# Editing a minibinder against a polysaccharide deacetylase

Our target is a peptidoglycan/xylan/chitin deacetylase of the PgdA/CDA1 family, from Prolixibacteraceae.

Target sequence: MHLVHPRIRLPWLLTRLFPGAVFRVKTSQKEVFLTFDDGPVPEVTPWVLELLKREKLKACFFCVGENVQRNPELFQRVQDEGHLVGNHTFNHMQGLKNDDPVYYANVEKAAGYIPGKLFRPPHGLLRIRQFNKLKADYRFIMWDIISCDFDKRLSPQQVGKNVLRNARPGSVIIFHDSIKAEKNMKQALPLVIKGLQEKGFKFGDPHALLGITKA

Starting binder: DEDDDNKDPKDLDLDLDDPDDQQRVARTTLRRAARLIRSGAGESDFGDLAVIPINSPAFQAALAELQR

Predicted starting complex, target first:
Amino acid sequence: MHLVHPRIRLPWLLTRLFPGAVFRVKTSQKEVFLTFDDGPVPEVTPWVLELLKREKLKACFFCVGENVQRNPELFQRVQDEGHLVGNHTFNHMQGLKNDDPVYYANVEKAAGYIPGKLFRPPHGLLRIRQFNKLKADYRFIMWDIISCDFDKRLSPQQVGKNVLRNARPGSVIIFHDSIKAEKNMKQALPLVIKGLQEKGFKFGDPHALLGITKA
Amino acid sequence: DEDDDNKDPKDLDLDLDDPDDQQRVARTTLRRAARLIRSGAGESDFGDLAVIPINSPAFQAALAELQR
Repeated sequence: MHLVHPRIRLPWLLTRLFPGAVFRVKTSQKEVFLTFDDGPVPEVTPWVLELLKREKLKACFFCVGENVQRNPELFQRVQDEGHLVGNHTFNHMQGLKNDDPVYYANVEKAAGYIPGKLFRPPHGLLRIRQFNKLKADYRFIMWDIISCDFDKRLSPQQVGKNVLRNARPGSVIIFHDSIKAEKNMKQALPLVIKGLQEKGFKFGDPHALLGITKA
Repeated sequence: DEDDDNKDPKDLDLDLDDPDDQQRVARTTLRRAARLIRSGAGESDFGDLAVIPINSPAFQAALAELQR
């Protein structure tokens, strides 16, 4: 019997770079999932909440612990209005730029302010060993589409096209409720919501990100 | 280039808010992974590599560059 397994190939390695992380929600419905990173901030987050309320939509907010610490009432409002929250480190720490114990302590500090197990690393970047360590306690929510609303080189129309052109059933979509993204996000997001609805998409219940499907 | 491939991202002067620097991380990670595969490295040897979002512009640009 010949037991020659292919040595590690690049495609095999690619599947190992993203084990168990959520990039899309499994769904048979034509639905997408809005998520927001970097809030809560009083200059921007309330506007997002008012838009979502008007449109009767729910989302998941991956919050920076420092912002929660500074804006506890706004953070409570996010939850009171029926949105999910997730951990985005305490101070937007980047795992690649920091030693593992420092990074883990930063994530845990944020968990003192942000309940639940949903986590998104800043920039989506960290080391494989950091991912393997943290996935024991956290559910990693990555994305299918990043709007790039923070990129001041893009127009709001280009930000909108990033989403509208690429949306598909189960897409997890990132916008930012941050000062950096405010101008582009505020102009693009309403057009994206309308444009996706015109394409026949609905906005799914963010509880699907938890991996619990109700029958 | 290859010098960047041998350095820990922690020791590089990177701005990870900069899309060009994210692409550098993606490119070096893919090259380092390929070298580990060719050398017969075990799974534990990959722990230092970055997890890179597959649908990020930086990853897609780096992948396209390496497939040329």

Every structure and every effect on binding here comes from computation, not from experiment.

## 1. Candidate L16R

We begin in a binder loop, where Leu16 rests against the target's Gln94, Leu96, Lys97 and Leu125. Variant L16R has far lower predicted affinity than its parent sequence, the starting binder.

No reliable bound structure emerges. We can infer that a charged side chain is poorly suited to lying between leucines and beside a lysine. Leu16 stays.

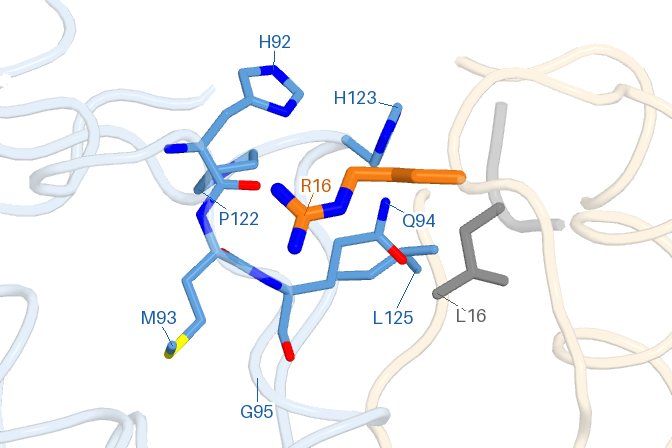
L16R, laid onto the parent's pose near target Gln94, His123 and Leu125, with the old side chain gray, the new one orange and target residues blue. The close-ups each come from a single predicted structure, whose polar contacts are dashed; the description keeps to bonds found in a majority of the models.

## 2. Candidate L12M with A41S

Both positions lie in binder loops. Leu12 hydrogen-bonds through its backbone to target Lys97, while Ala41 has no consistent partner. When these edits enter the parent sequence, predicted binding is essentially unchanged.

Met12 keeps the bond, which needs no particular side chain, and Ser41 finds no lasting contact either. Neither edit is kept.

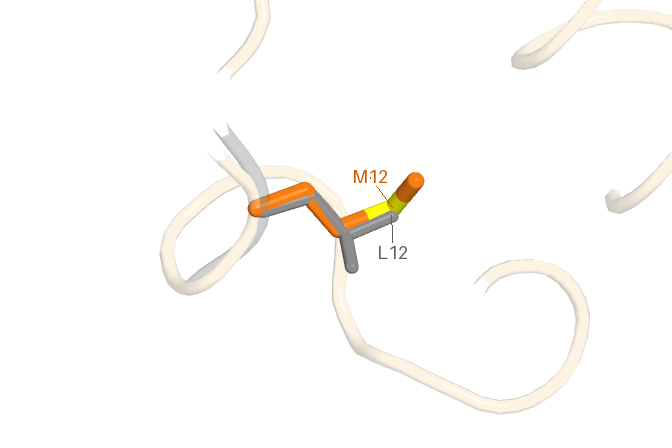
L12M, with no target residue near enough to be drawn.

## 3. Candidate V51L

The binder's Val51, also in a loop, nestles among target Phe18, Leu126, Ile128 and Phe131, and its backbone pairs with that of Leu126. Introduce V51L and you get no real shift in predicted binding.

Leucine keeps all these partners, though some contacts elsewhere slip, including the backbone bond from binder Gly47 to target Ile128. The greasy patch seems to accept the extra carbon without rewarding it, so valine stays.

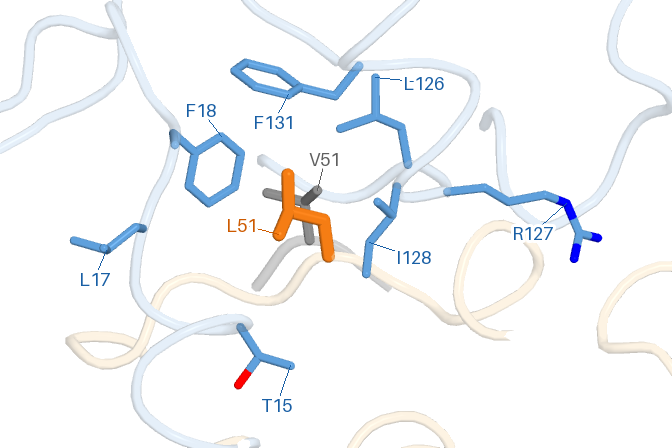
V51L among target Phe18, Leu126, Ile128 and Phe131.

## 4. Candidate I52T

Next door, binder Ile52 only grazes target Phe18 and Leu125. The I52T variant shows about the same predicted binding as the parent sequence.

Threonine brushes the same residues just as lightly, which suggests that this position does not need a hydrophobic side chain. The edit is not carried forward.

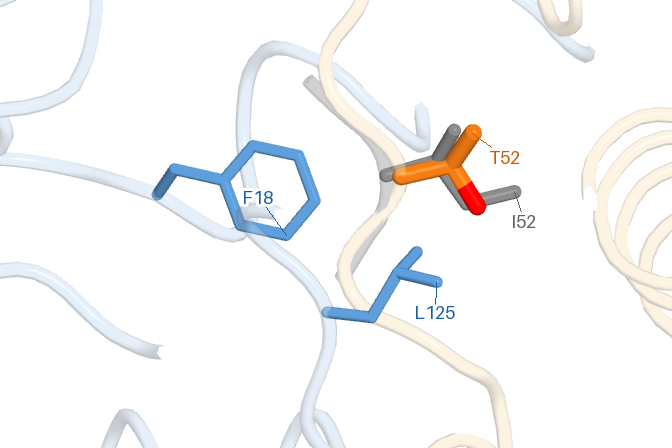
I52T beside target Phe18 and Leu125.

## 5. Candidate A33I

Now we move to the binder's second helix, where Ala33 sits against target Leu13. A33I is predicted to be unfavorable.

The complex no longer settles into a trustworthy arrangement. Isoleucine ought to suit a leucine neighbor chemically, so size is the likelier problem: a branched side chain may not fit where a methyl group does. We keep alanine.

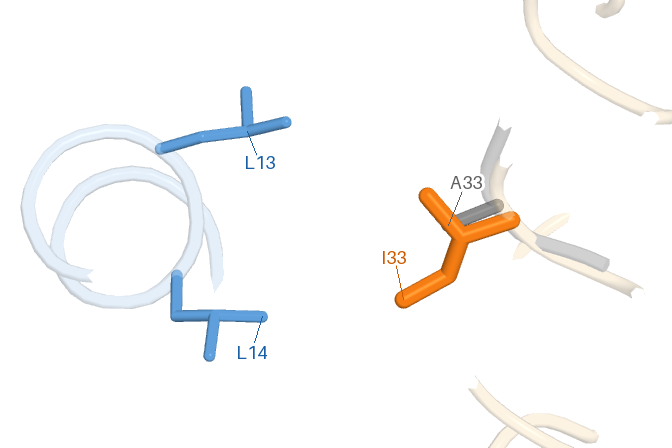
A33I next to target Leu13 and Leu14.

## 6. Candidate P9W

Pro9, in the binder's long opening loop, makes only glancing contact with target Leu96, Lys97 and Arg127. Variant P9W has higher predicted affinity than the parent sequence.

Tryptophan now lies against Leu96 and Arg127. Its broad ring plausibly suits both, since it can cover a leucine and lie alongside an arginine. Binder Asp48 also gains a salt bridge to target Arg127, while binder Lys10 gives up its backbone bond to Leu96. This candidate becomes the parent sequence.

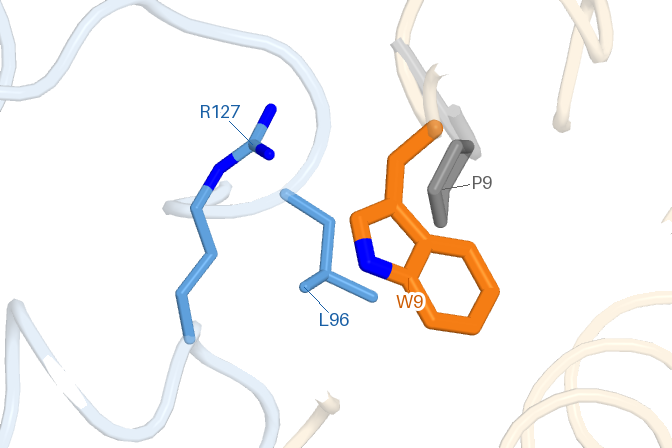
P9W with target Leu96 and Arg127.

## 7. Candidate L66F

Leu66, in the binder's fourth helix, has no regular contact with the target. When L66F is introduced, predicted binding improves.

Yet phenylalanine has no regular contact in this model either. The gains are elsewhere: binder Ile37 reaches target Ile8, and binder Glu43 forms a salt bridge with target Arg16. The effect may be indirect, but the contacts do not tell us how it arises. L66F joins P9W in the parent sequence.

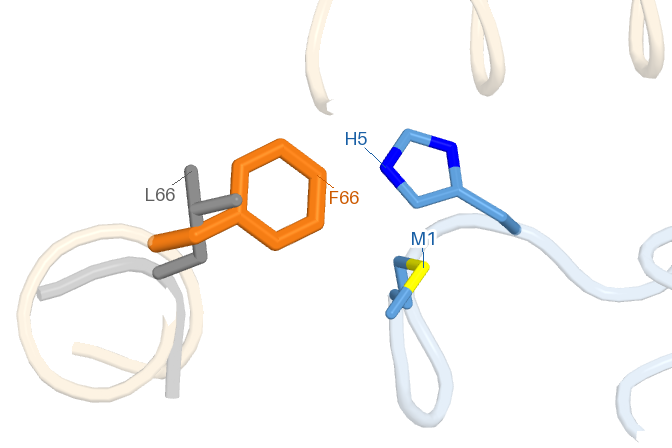
L66F, shown with target Met1 and His5.

## 8. Candidate I37R with A50L

Ile37, in the binder's second helix, touches target Ile8 and Leu13, and the binder's loop residue Ala50 touches target Leu96. Introduce I37R and A50L together and you get a decline in predicted binding.

Arg37 leaves the old partners for target Trp12, while Leu50 keeps Leu96 and adds Arg127. Binder Leu16 and Asp17 also lose their hydrogen bonds to target His123. Trading hydrophobic packing for a charge at 37 could be the cost, but this pair cannot separate the edits. Both are dropped.

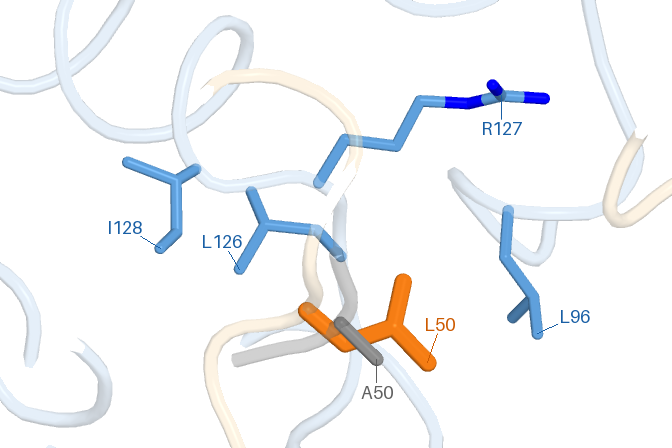
A50L near target Leu96, Leu126 and Arg127.

## 9. Candidate T29Q with G47D

Thr29, in the binder's second helix, just skims target Leu17. Gly47, in the third, makes backbone hydrogen bonds with target Ile128 and Arg129. The T29Q and G47D variant shows reduced predicted binding.

Gln29 remains marginal, and Asp47 keeps the backbone bonds while leaning on Arg129. Farther away, binder Lys10 swaps contact with target Asn98 for a backbone bond to Leu96. None of this clearly explains the decline, and we keep neither edit.

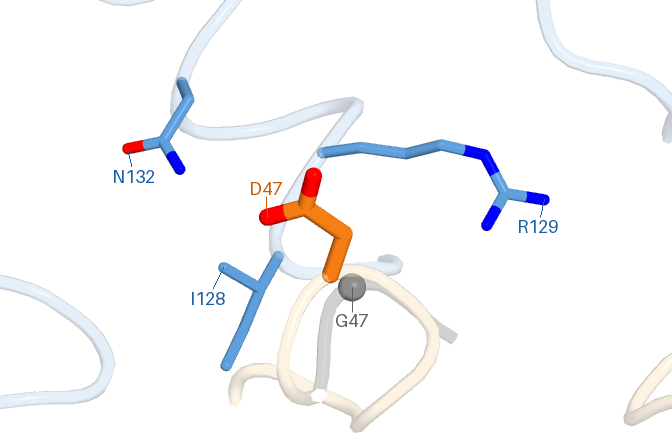
G47D near target Ile128, Arg129 and Asn132.

## 10. Candidate A50R

We return to binder Ala50 and its contact with target Leu96, this time with a single edit. A50R is predicted to be strongly unfavorable.

The modelling yields no dependable complex. Arginine would bring a positive charge close to target Arg127 and into a leucine-rich area, so repulsion and the cost of shedding water are both plausible causes. The parent sequence is unchanged.

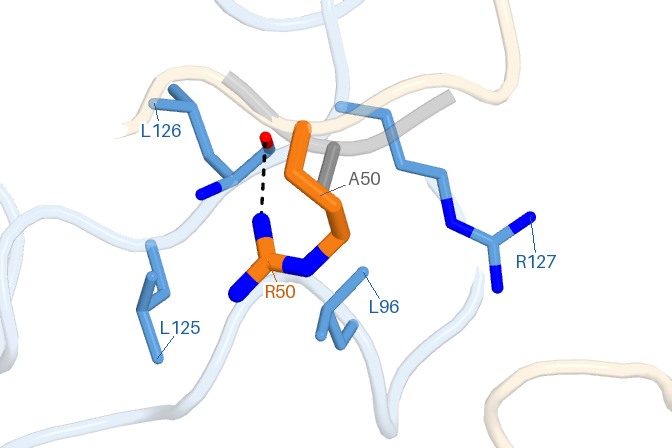
A50R beside target Leu96, Leu125, Leu126 and Arg127.

## 11. Candidate A50L with I52Q

Here binder Ala50, against target Leu96, changes together with Ile52, which lightly brushes target Leu17, Phe18 and Leu125. The variant carrying A50L and I52Q has higher predicted affinity than the parent sequence.

Leu50 spans target Leu96, Leu126 and Arg127, while Gln52 stays in loose contact with its surroundings. Binder Leu16 gains contact with target Leu96 and binder Asp17 forms a salt bridge to target Lys180, although the Glu43 bridge goes.

Fuller hydrophobic packing at 50 is a tempting explanation. But A50L was also part of candidate 8, and neither edit is tested alone, so the credit belongs to the pair. Both enter the parent sequence.

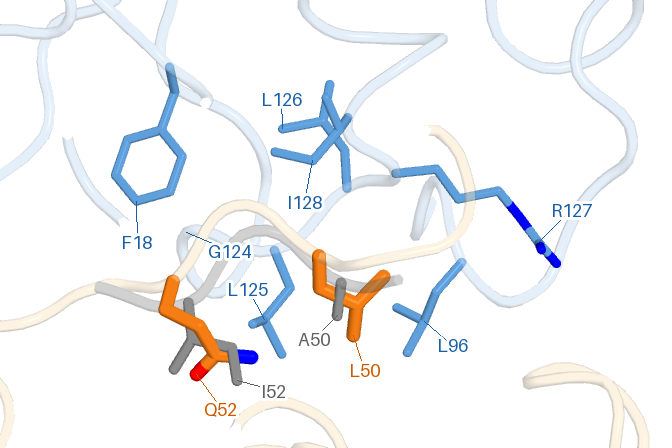
A50L and I52Q with target Phe18, Leu96, Leu125, Leu126 and Arg127.

## 12. Candidate L63I

In the binder's fourth helix, Leu63 rests on target Pro11. When L63I is introduced, predicted binding stays much as it is.

Isoleucine holds the same contact, so either hydrophobic shape seems to serve. The binder's second helix picks up contacts with target Leu10 and Pro11, while binder Asn55 loses a hydrogen bond to the backbone of target Trp143. We stay with leucine.

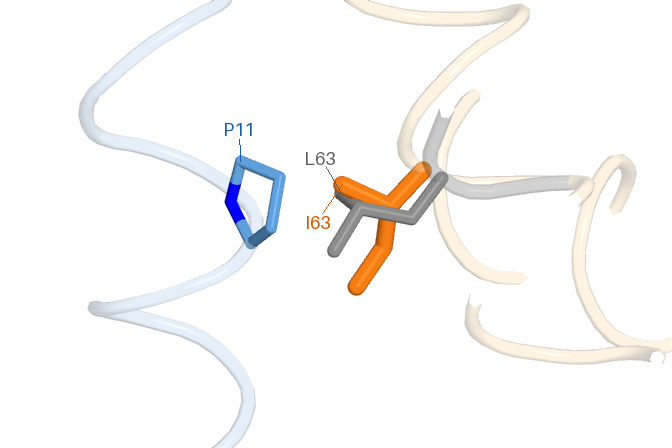
L63I against target Pro11.

## 13. Candidate V51L

We revisit this edit in the current parent sequence, where binder Val51 touches target Phe18, Leu126, Phe131 and Met142 and still pairs with the Leu126 backbone. Introduce V51L now and you get a drop in predicted binding.

Leucine keeps the backbone bond but loses Phe131. The same edit was neutral earlier, so perhaps the loop has less freedom to adjust now that both flanking residues have changed. An edit's effect can depend on its background. Valine remains.

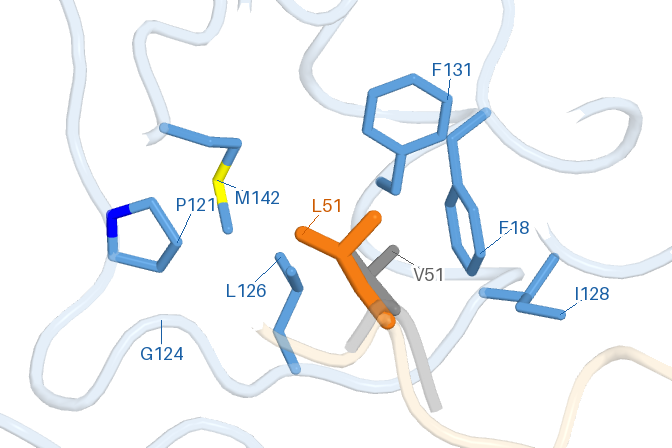
V51L surrounded by target Phe18, Leu126, Phe131 and Met142.

## 14. Candidate L16A

Binder Leu16 now lies against target Gln94, Leu96, His123 and Leu125. The L16A variant shows weaker predicted binding.

Alanine reaches only His123, and binder Leu50 loses touch with target Leu126. Taken with L16R, this suggests that the site wants a side chain that is both nonpolar and large enough to fill it. Leucine is retained.

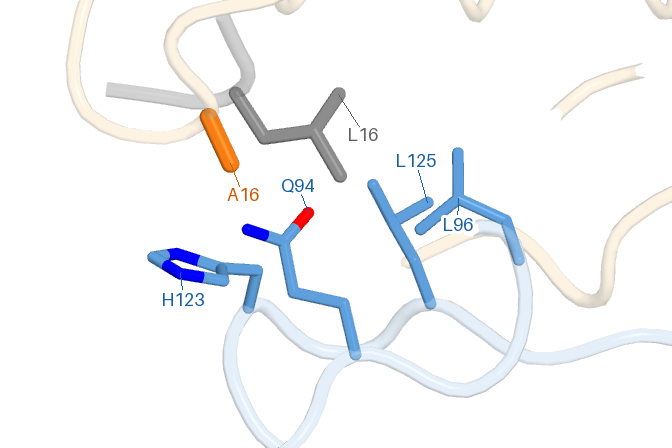
L16A near target Gln94, Leu96, His123 and Leu125.

## 15. Candidate G47D

Binder Gly47, still bonded to the backbone of target Ile128 and Arg129, now changes by itself. G47D is predicted to have little effect.

Aspartate preserves those bonds and touches Arg129, but forms no salt bridge. The backbone seems to do the work here. This casts some suspicion on T29Q in candidate 9, though the parent sequence was different then. We keep glycine.

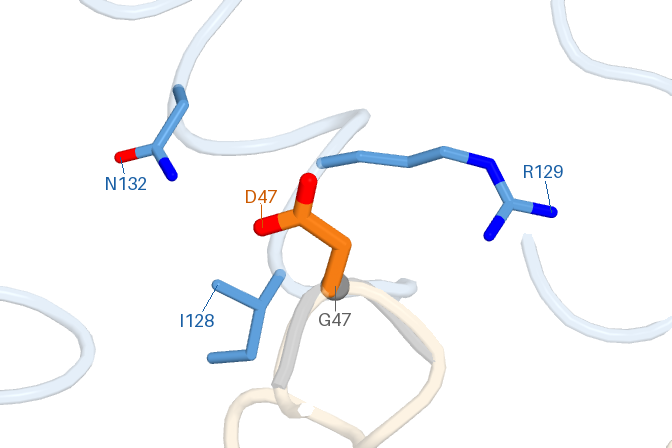
G47D alongside target Ile128, Arg129 and Asn132.

## 16. Candidate P53I

The binder's loop residue Pro53 sits against target Leu125 and Trp143. Variant P53I has far lower predicted affinity than the parent sequence.

No convincing bound arrangement is found. Both residues are nonpolar, so shape is the likely issue: proline's compact ring may fit this spot and brace the loop in a way isoleucine cannot. Proline stays.

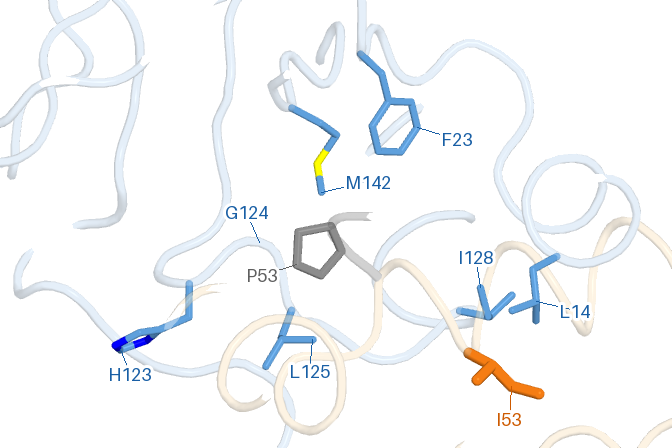
P53I, laid onto the parent's pose near target Phe23, Gly124, Leu125 and Met142.

## 17. Candidate L14Y with L50E

In the binder's opening loop, Leu14 hydrogen-bonds through its backbone to target Lys97, while binder Leu50 covers target Leu96, Leu126 and Arg127. When L14Y and L50E are introduced, predicted binding is greatly weakened.

Tyr14 leans on Lys97 without the hydrogen bond. Glu50 retains only Leu96, making no salt bridge to Arg127, and binder Leu16 loses its contact with Leu96. As with A50R, a charge at 50 looks ill suited, although L14Y may share the blame. Neither edit is kept.

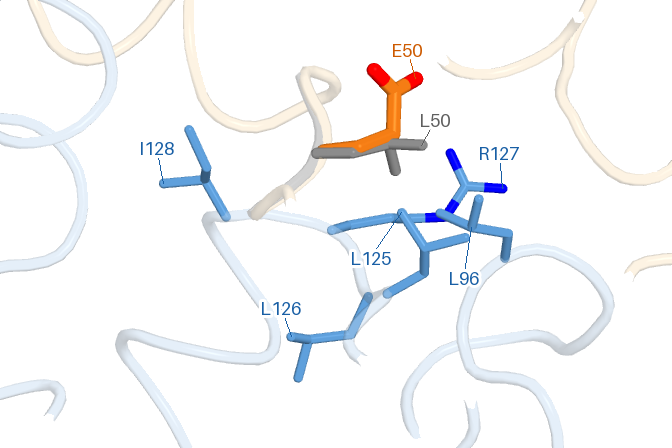
L50E near target Leu96, Leu126 and Arg127.

## What this target wants

The best design is candidate 11, which carries P9W, A50L, I52Q and L66F. It is predicted to bind far better than the starting binder, with a confidently modelled interface.

Final sequence: DEDDDNKDWKDLDLDLDDPDDQQRVARTTLRRAARLIRSGAGESDFGDLLVQPINSPAFQAALAEFQR

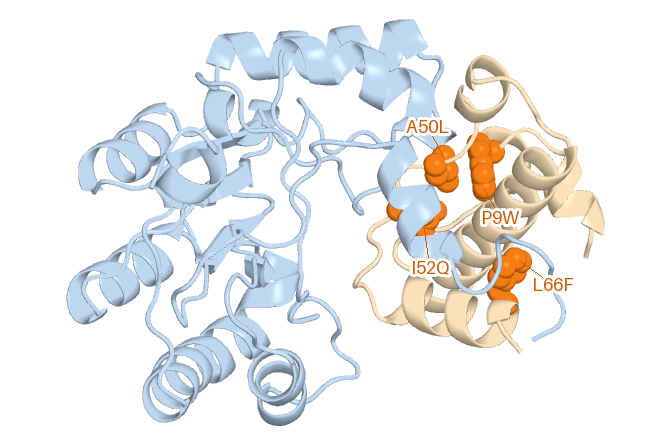
The whole final complex, with the target pale blue, the binder pale orange and the side chains that differ from the start as orange spheres.

The predictions favor a binder whose residues 47 to 51 form backbone bonds with target Leu126, Ile128 and Arg129, with nonpolar side chains packed around them. That means valine at binder position 51 for the Phe18 and Phe131 patch, and proline at 53 against Leu125 and Trp143. Around target Leu96, they favor tryptophan at 9, leucine at 16 and leucine at 50, the last supported only together with Gln52.

Polar contacts border this core, though no edit tests them directly. Binder Asp8 and Asp48 pair with target Arg127, Asp48 also with Arg129, Lys10 with Asp99, and Asp17 with Lys180, while Asn55 hydrogen-bonds to Asp144.

The fourth helix adds a hydrophobic face, with binder Phe59 on target Leu14 and either leucine or isoleucine at 63 on Pro11. Phenylalanine is favored at 66, and in the final model it does reach target Leu3, Arg7 and Leu10.

What the predictions discourage is charge at binder positions 16 and 50, even with a charged target residue nearby. They also argue against shrinking Leu16, putting isoleucine in place of Ala33 or Pro53, and enlarging Val51 in the final background.